Scientist: The target is coenzyme A pyrophosphatase from a Flavobacteriaceae bacterium: MQFHSFLEFVPKIQELPLPGLSEQLTMAPAMRKQLLEKSIINPKNAAVICLFYKGIQGETSFYLIRRSSYPGVHSNQVGFPGGQIDPSDQTPWDAAKRELWEELGISPQQITQIRKITPLYIPPSHFWVDCFLAYSTSKIKLNLDPNEVKEVISVSLVELINIKNSFTDQLENNGNKTPIYILSDNTVWGATAMILAEIKSIILKVLN

The starting nanobody, numbered sequentially along its chain, is: EVQLVESGGGLVQAGGSLRLSCVASGIDVSNFPIAWYRQPPGNERDWVATIYAGIRAYADSVKGRFTVSRDNAKNTLYLQMNSLEPEDTATYYCWDTAHEIWGQGTLVTVSS

Colleague: All the structures and binding effects here are predicted by computation rather than measured in a laboratory.

Scientist: True or false: A53I+G54N+I55V+Y58N would outperform the starting design in predicted binding.

Colleague: False, the two would tie, so the start remains the incumbent. In the binder's CDR2, Ile53 reaches target Leu36, and Asn54 hydrogen-bonds to the backbone of target Glu37. But the shorter Val55 gives up target Lys38 and Trp128, and Asn58 loses tyrosine's contacts with target Ile40 and Ile41. Gains and losses may cancel.

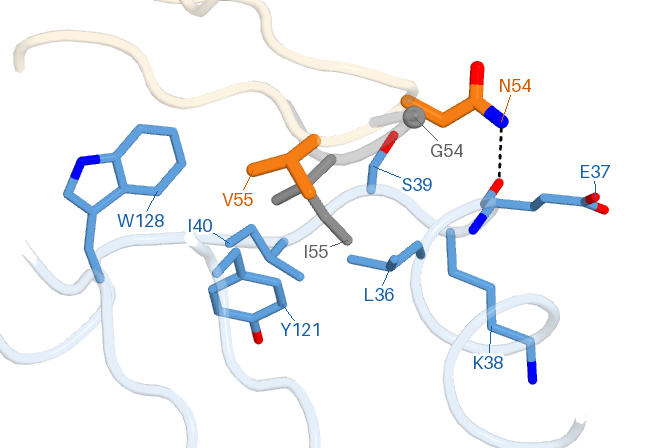
I55V and G54N near target Glu37, Lys38, Ile40 and Tyr121, with old side chains gray, new ones orange and target residues blue. Each close-up shows one of several predicted models, with close polar atoms joined by dashes; the text goes by what most predictions agree on, which may be fewer bonds.

Scientist: Would you keep N31Y+Y52N+A57F+T97A or drop it?

Colleague: Drop it; predicted binding suffers badly, and no reliable complex emerges. The mutations span all three CDRs, replacing binder Asn31, which hydrogen-bonds to target Pro19, Leu21 and Ser22, and binder Tyr52, which rests against target Leu21 and Trp128. The blame can't be assigned to any one change.

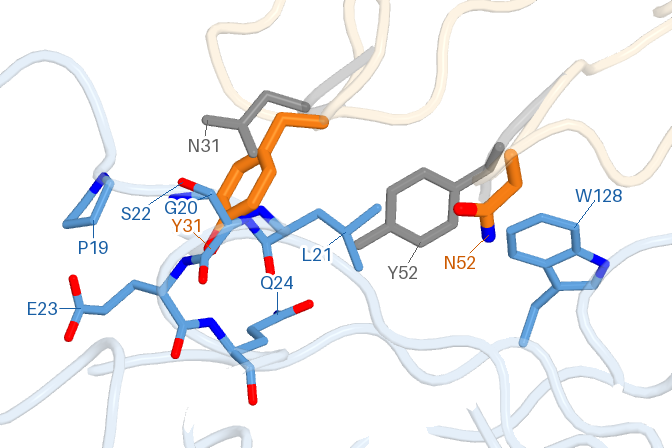
N31Y and Y52N, laid onto the incumbent's pose, near target Pro19, Leu21, Ser22 and Trp128.

Scientist: Will Y52P let the binder engage the target more strongly?

Colleague: No, far less strongly, by prediction. Besides its packing, Tyr52 hydrogen-bonds to target Gln24 and the backbone of target Pro119. Proline keeps no stable contact, and binder Arg56 loses its salt bridge to target Glu37 and its backbone bond to target Lys38. Proline's constrained backbone may distort CDR2.

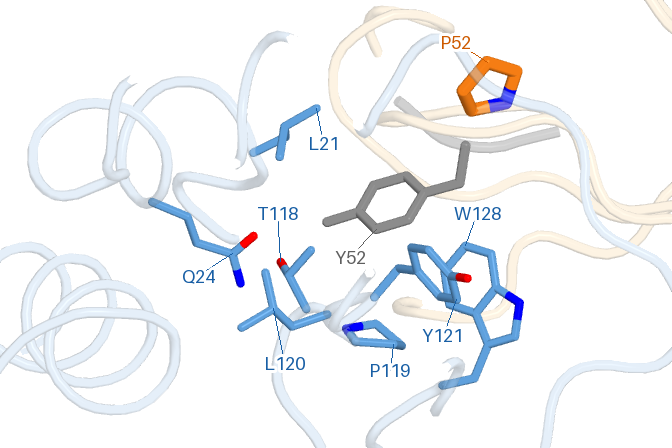
Y52P near target Leu21, Gln24, Pro119 and Trp128.

Scientist: Can I order Y52F without worrying about losing binding?

Colleague: Yes, predicted binding improves, and this becomes the incumbent. Phenylalanine keeps the ring against target Leu21 and Trp128 while shedding the hydroxyl and the hydrogen bonds. Perhaps those bonds don't repay the cost of stripping water from a polar group beside this greasy patch.

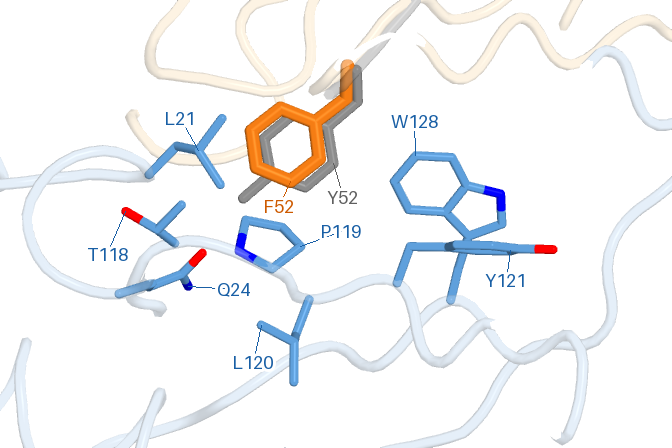
Y52F near target Leu21, Gln24, Pro119 and Trp128.

Scientist: What's the likely effect of G54W?

Colleague: Likely a loss in binding, so Gly54 stays. Tryptophan retains glycine's backbone hydrogen bond to target Lys38 and adds packing against target Leu36. The contacts don't explain the loss, though a bulky residue might strain this part of CDR2.

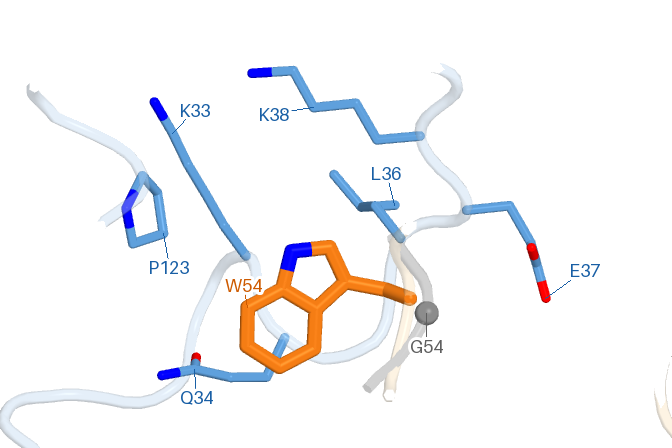
G54W near target Leu36, Glu37 and Lys38.

Scientist: Does N31K bring about stronger binding than the incumbent's?

Colleague: No, predicted binding weakens sharply. In CDR1, Asn31 hydrogen-bonds to the backbone of target Pro19, Leu21 and Ser22, and to the Ser22 side chain. Lysine keeps only a backbone-to-backbone bond with Leu21. A short amide, able both to donate and to accept hydrogen bonds, seems to fit where a long, flexible cation cannot.

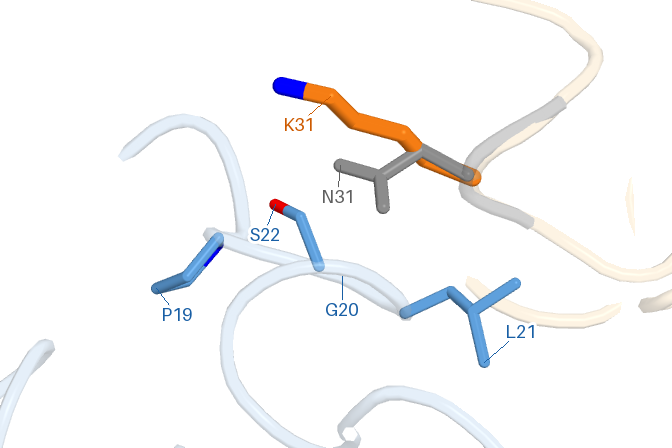
N31K near target Pro19, Gly20, Leu21 and Ser22.

Scientist: True or false: N31D+P33I+F52Y+G54Y would beat the incumbent.

Colleague: False, it is predicted to fall far short, with no dependable placement on the target. Asp31 lacks asparagine's side-chain donor, Ile33 replaces a proline that lies against target Pro119 and Trp128, Tyr52 restores the hydroxyl, and Tyr54 adds bulk. Any of these could contribute.

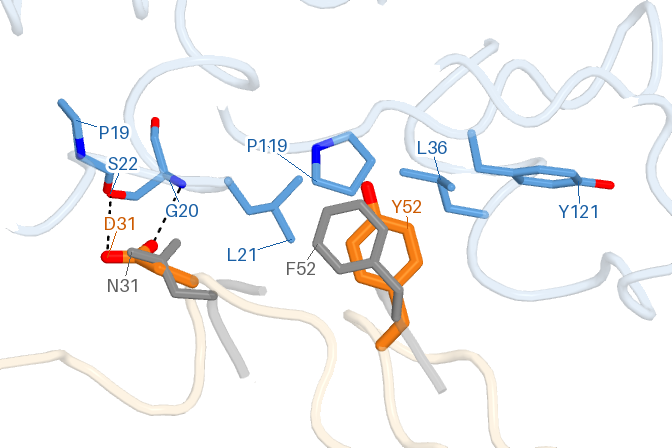
N31D and F52Y near target Pro19, Leu21, Ser22 and Pro119.

Scientist: Would you keep Y58S or drop it?

Colleague: Drop it; modelled binding suffers. Binder Tyr58 leans on target Ile41 and pairs its backbone with target Ile40 and Asn42. Serine holds none of these, and binder Gly54 loses its bond to target Lys38. The ring may help seat the backbone, although the earlier tie containing Asn58 suggests its loss can be offset.

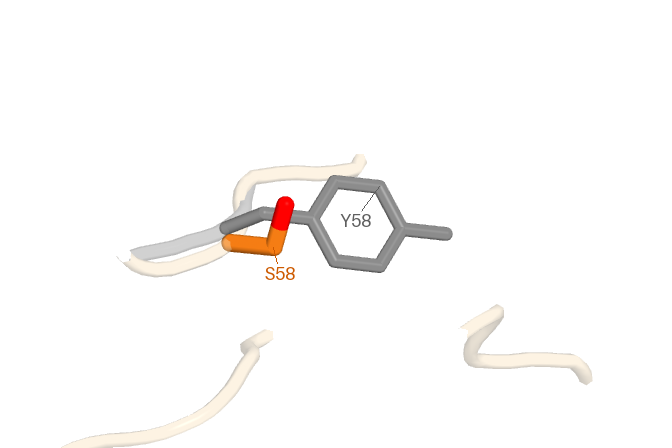
Y58S, with the old binder laid onto the new pose and no target residue close enough to be drawn.

Scientist: Will F32W let the binder grip the target more strongly?

Colleague: No, the prediction is much weaker binding. Phe32 in CDR1 nestles against target Leu18, Pro19 and Gly20. Tryptophan gains a hydrogen bond to the Leu18 backbone but loses Pro19. That modest exchange hardly explains so large a drop; the bigger ring may fit this loop poorly.

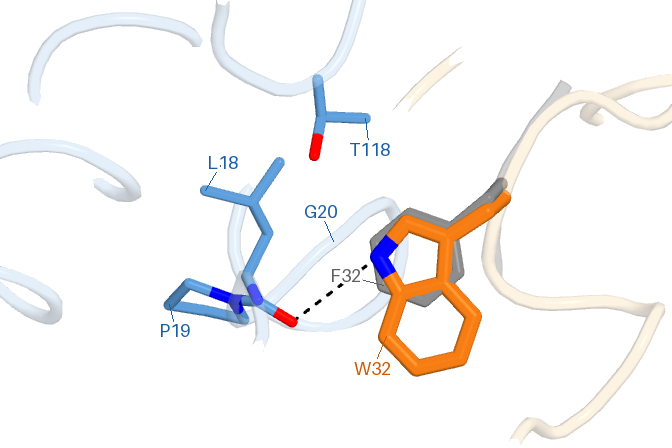
F32W near target Leu18, Pro19, Gly20 and Thr118.

Scientist: Can I order F52V without risking binding?

Colleague: No, binding likely drops, so Phe52 stays. Valine still touches target Trp128 but no longer reaches target Leu21. Binder Phe32 also loses target Pro19, and binder His99 its hydrogen bond to target Leu18. With these neighbors, the ring's reach seems useful.

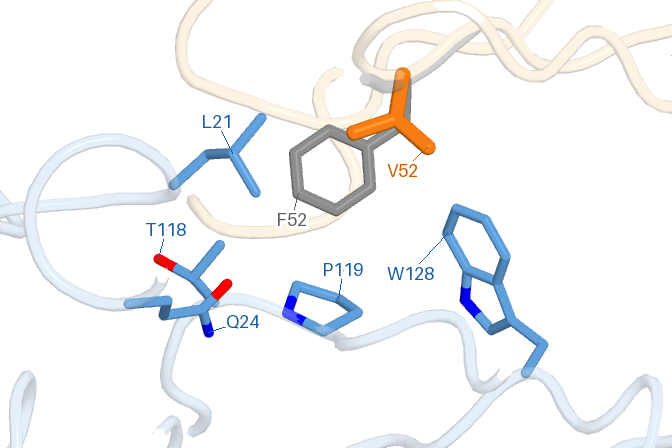
F52V near target Leu21, Pro119 and Trp128.

Scientist: What's the likely effect of T97R?

Colleague: Likely a gain in binding, making this the new incumbent. Thr97 in CDR3 offers only a backbone hydrogen bond to target Lys116. Arginine keeps it, lies along target Pro119 and Trp128, hydrogen-bonds to target Asn45 and forms a salt bridge with target Asp130. Its long chain and charged tip appear to suit a hydrophobic surface with an acid at its edge. It does approach the like charge of Lys116, but a new salt bridge from binder Glu100 to that lysine may compensate.

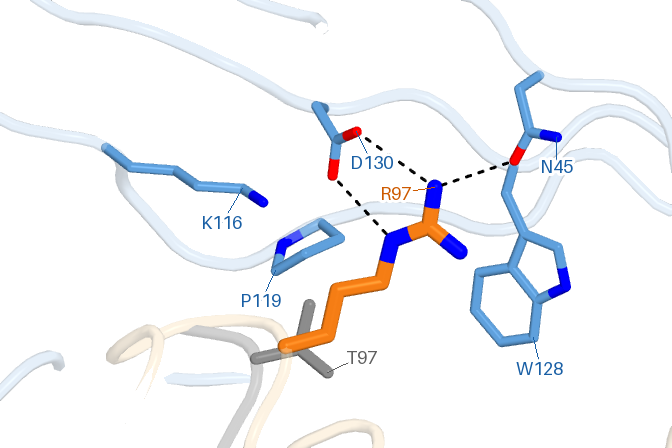
T97R near target Asn45, Lys116, Pro119, Trp128 and Asp130.

Scientist: Does S30T+G54D+R97Y+E100Y bring about stronger binding than the incumbent's?

Colleague: No, computed binding is far weaker, and the complex is too uncertain to read. Binder Ser30 and Gly54 only graze the target, whereas Arg97 and Glu100 form salt bridges to target Asp130 and Lys116. Tyrosines cannot replace those charges, a plausible cause, though it isn't tested separately.

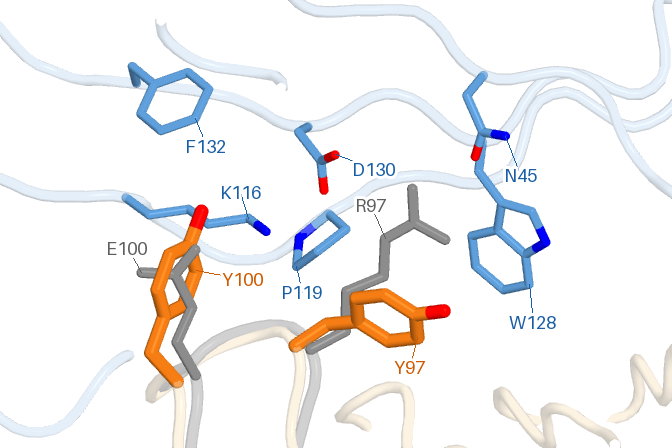
R97Y and E100Y, laid onto the incumbent's pose, near target Asn45, Lys116, Trp128 and Asp130.

Scientist: True or false: D28T would outperform the incumbent.

Colleague: False, they are predicted to tie, and Asp28 stays. Neither side chain at this CDR1 position makes lasting contact with the target, which probably explains why removing the charge matters so little.

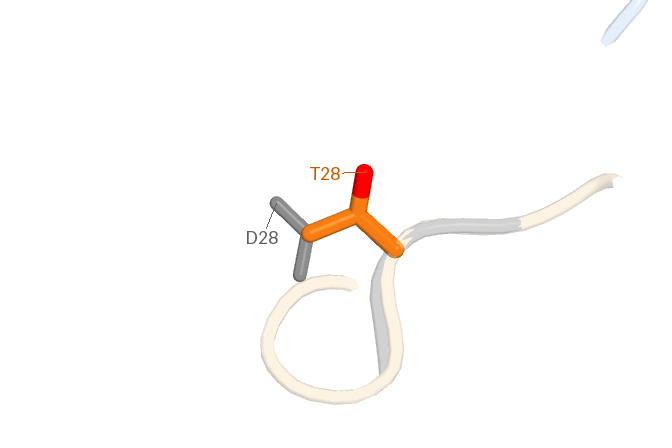
D28T, with no target residue close enough to be drawn.

Scientist: Would you keep G54S or drop it?

Colleague: Either way; predicted binding hardly shifts, so the incumbent keeps its glycine. Gly54 now just brushes target Leu36, Glu37 and Lys38, while serine hydrogen-bonds to the backbone of target Leu35 and Lys38. A small polar residue seems tolerated, but its bonds may merely replace ones to water.

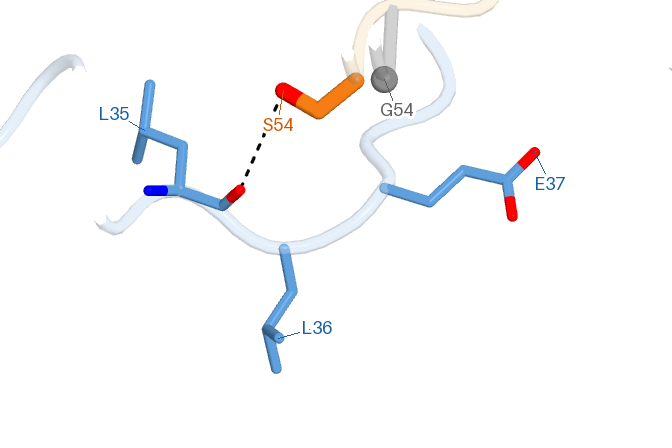
G54S near target Leu35, Leu36 and Glu37.

Scientist: Will F52V+A53G+A57L+Y58W let the binder engage the target more strongly?

Colleague: Yes, more strongly in the prediction, and it becomes the incumbent. Val52 and Gly53 largely let go of target Leu21. Leu57 contacts target Ile40 and Tyr121, where alanine touched Ile40 and Pro43. Trp58 spreads over target Glu37, Lys38 and Ser39, and its backbone pairs with Lys38 and Ile40 instead of Ile40 and Asn42. Binder Arg56 shifts likewise, so CDR2 appears to slide along the target strand. F52V alone was unfavorable, so context evidently matters, but no single mutation can take the credit.

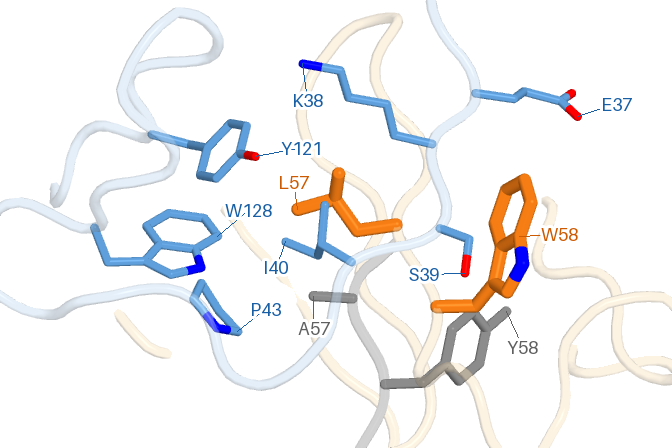
Y58W and A57L near target Glu37, Lys38, Ser39, Ile40 and Tyr121.

Scientist: Can I order P33R+G54Y+I55E+L57N without worrying about losing binding?

Colleague: No, binding likely drops steeply, and no trustworthy arrangement is found. Binder Pro33 sits against target Pro119 and Trp128, while binder Ile55 and Leu57 cover target Tyr121. Charged or polar replacements probably suit these hydrophobic surfaces poorly, and Tyr54 puts bulk where glycine pairs with the backbone of target Leu36. Their separate effects are unknown.

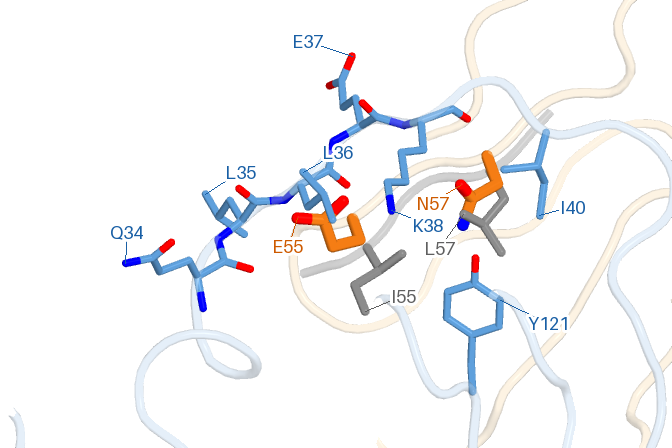
I55E and L57N, laid onto the incumbent's pose, near target Leu36, Lys38, Ile40 and Tyr121.

Scientist: Which design comes out best overall?

Colleague: The one carrying Y52V+A53G+A57L+Y58W+T97R, which is predicted to bind far better than the start, with a confidently modelled interface.

Its sequence is: EVQLVESGGGLVQAGGSLRLSCVASGIDVSNFPIAWYRQPPGNERDWVATIVGGIRLWADSVKGRFTVSRDNAKNTLYLQMNSLEPEDTATYYCWDRAHEIWGQGTLVTVSS

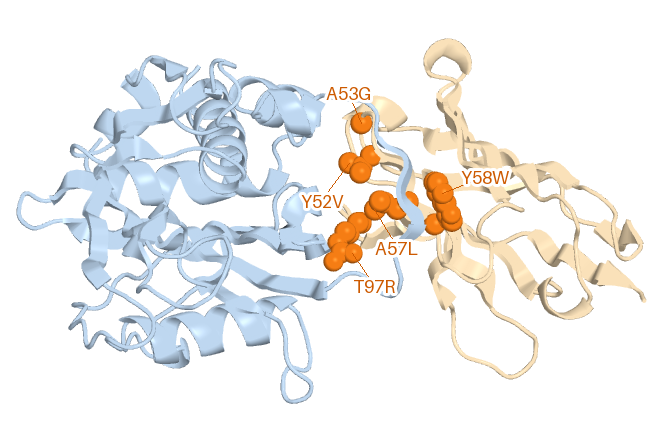
The whole final complex, with the target pale blue, the binder pale orange and side chains that differ from the start shown as orange spheres.

Scientist: So what does this target want from a binder?

Colleague: In CDR1, the predictions favor Asn31 for hydrogen bonds to the target's Pro19 to Ser22 stretch, with Phe32 beside it; the best design also retains Pro33 against target Pro119 and Trp128. In CDR2, they favor backbone pairing along target Leu36 to Ile40, a small residue at 54, and hydrophobic side chains at 52, 55 and 57 facing target Trp128, Tyr121 and Ile40. Val52, Gly53, Leu57 and Trp58 are supported only as a set. In CDR3, they favor Arg97 reaching target Asp130, with Glu100 beside target Lys116.

They argue against lysine at binder position 31, tryptophan at 32 or 54, proline at 52 and serine at 58. Less certainly, they discourage polar residues on the hydrophobic patch and removing the CDR3 charges. An added hydrogen bond or a larger side chain does not by itself predict stronger binding.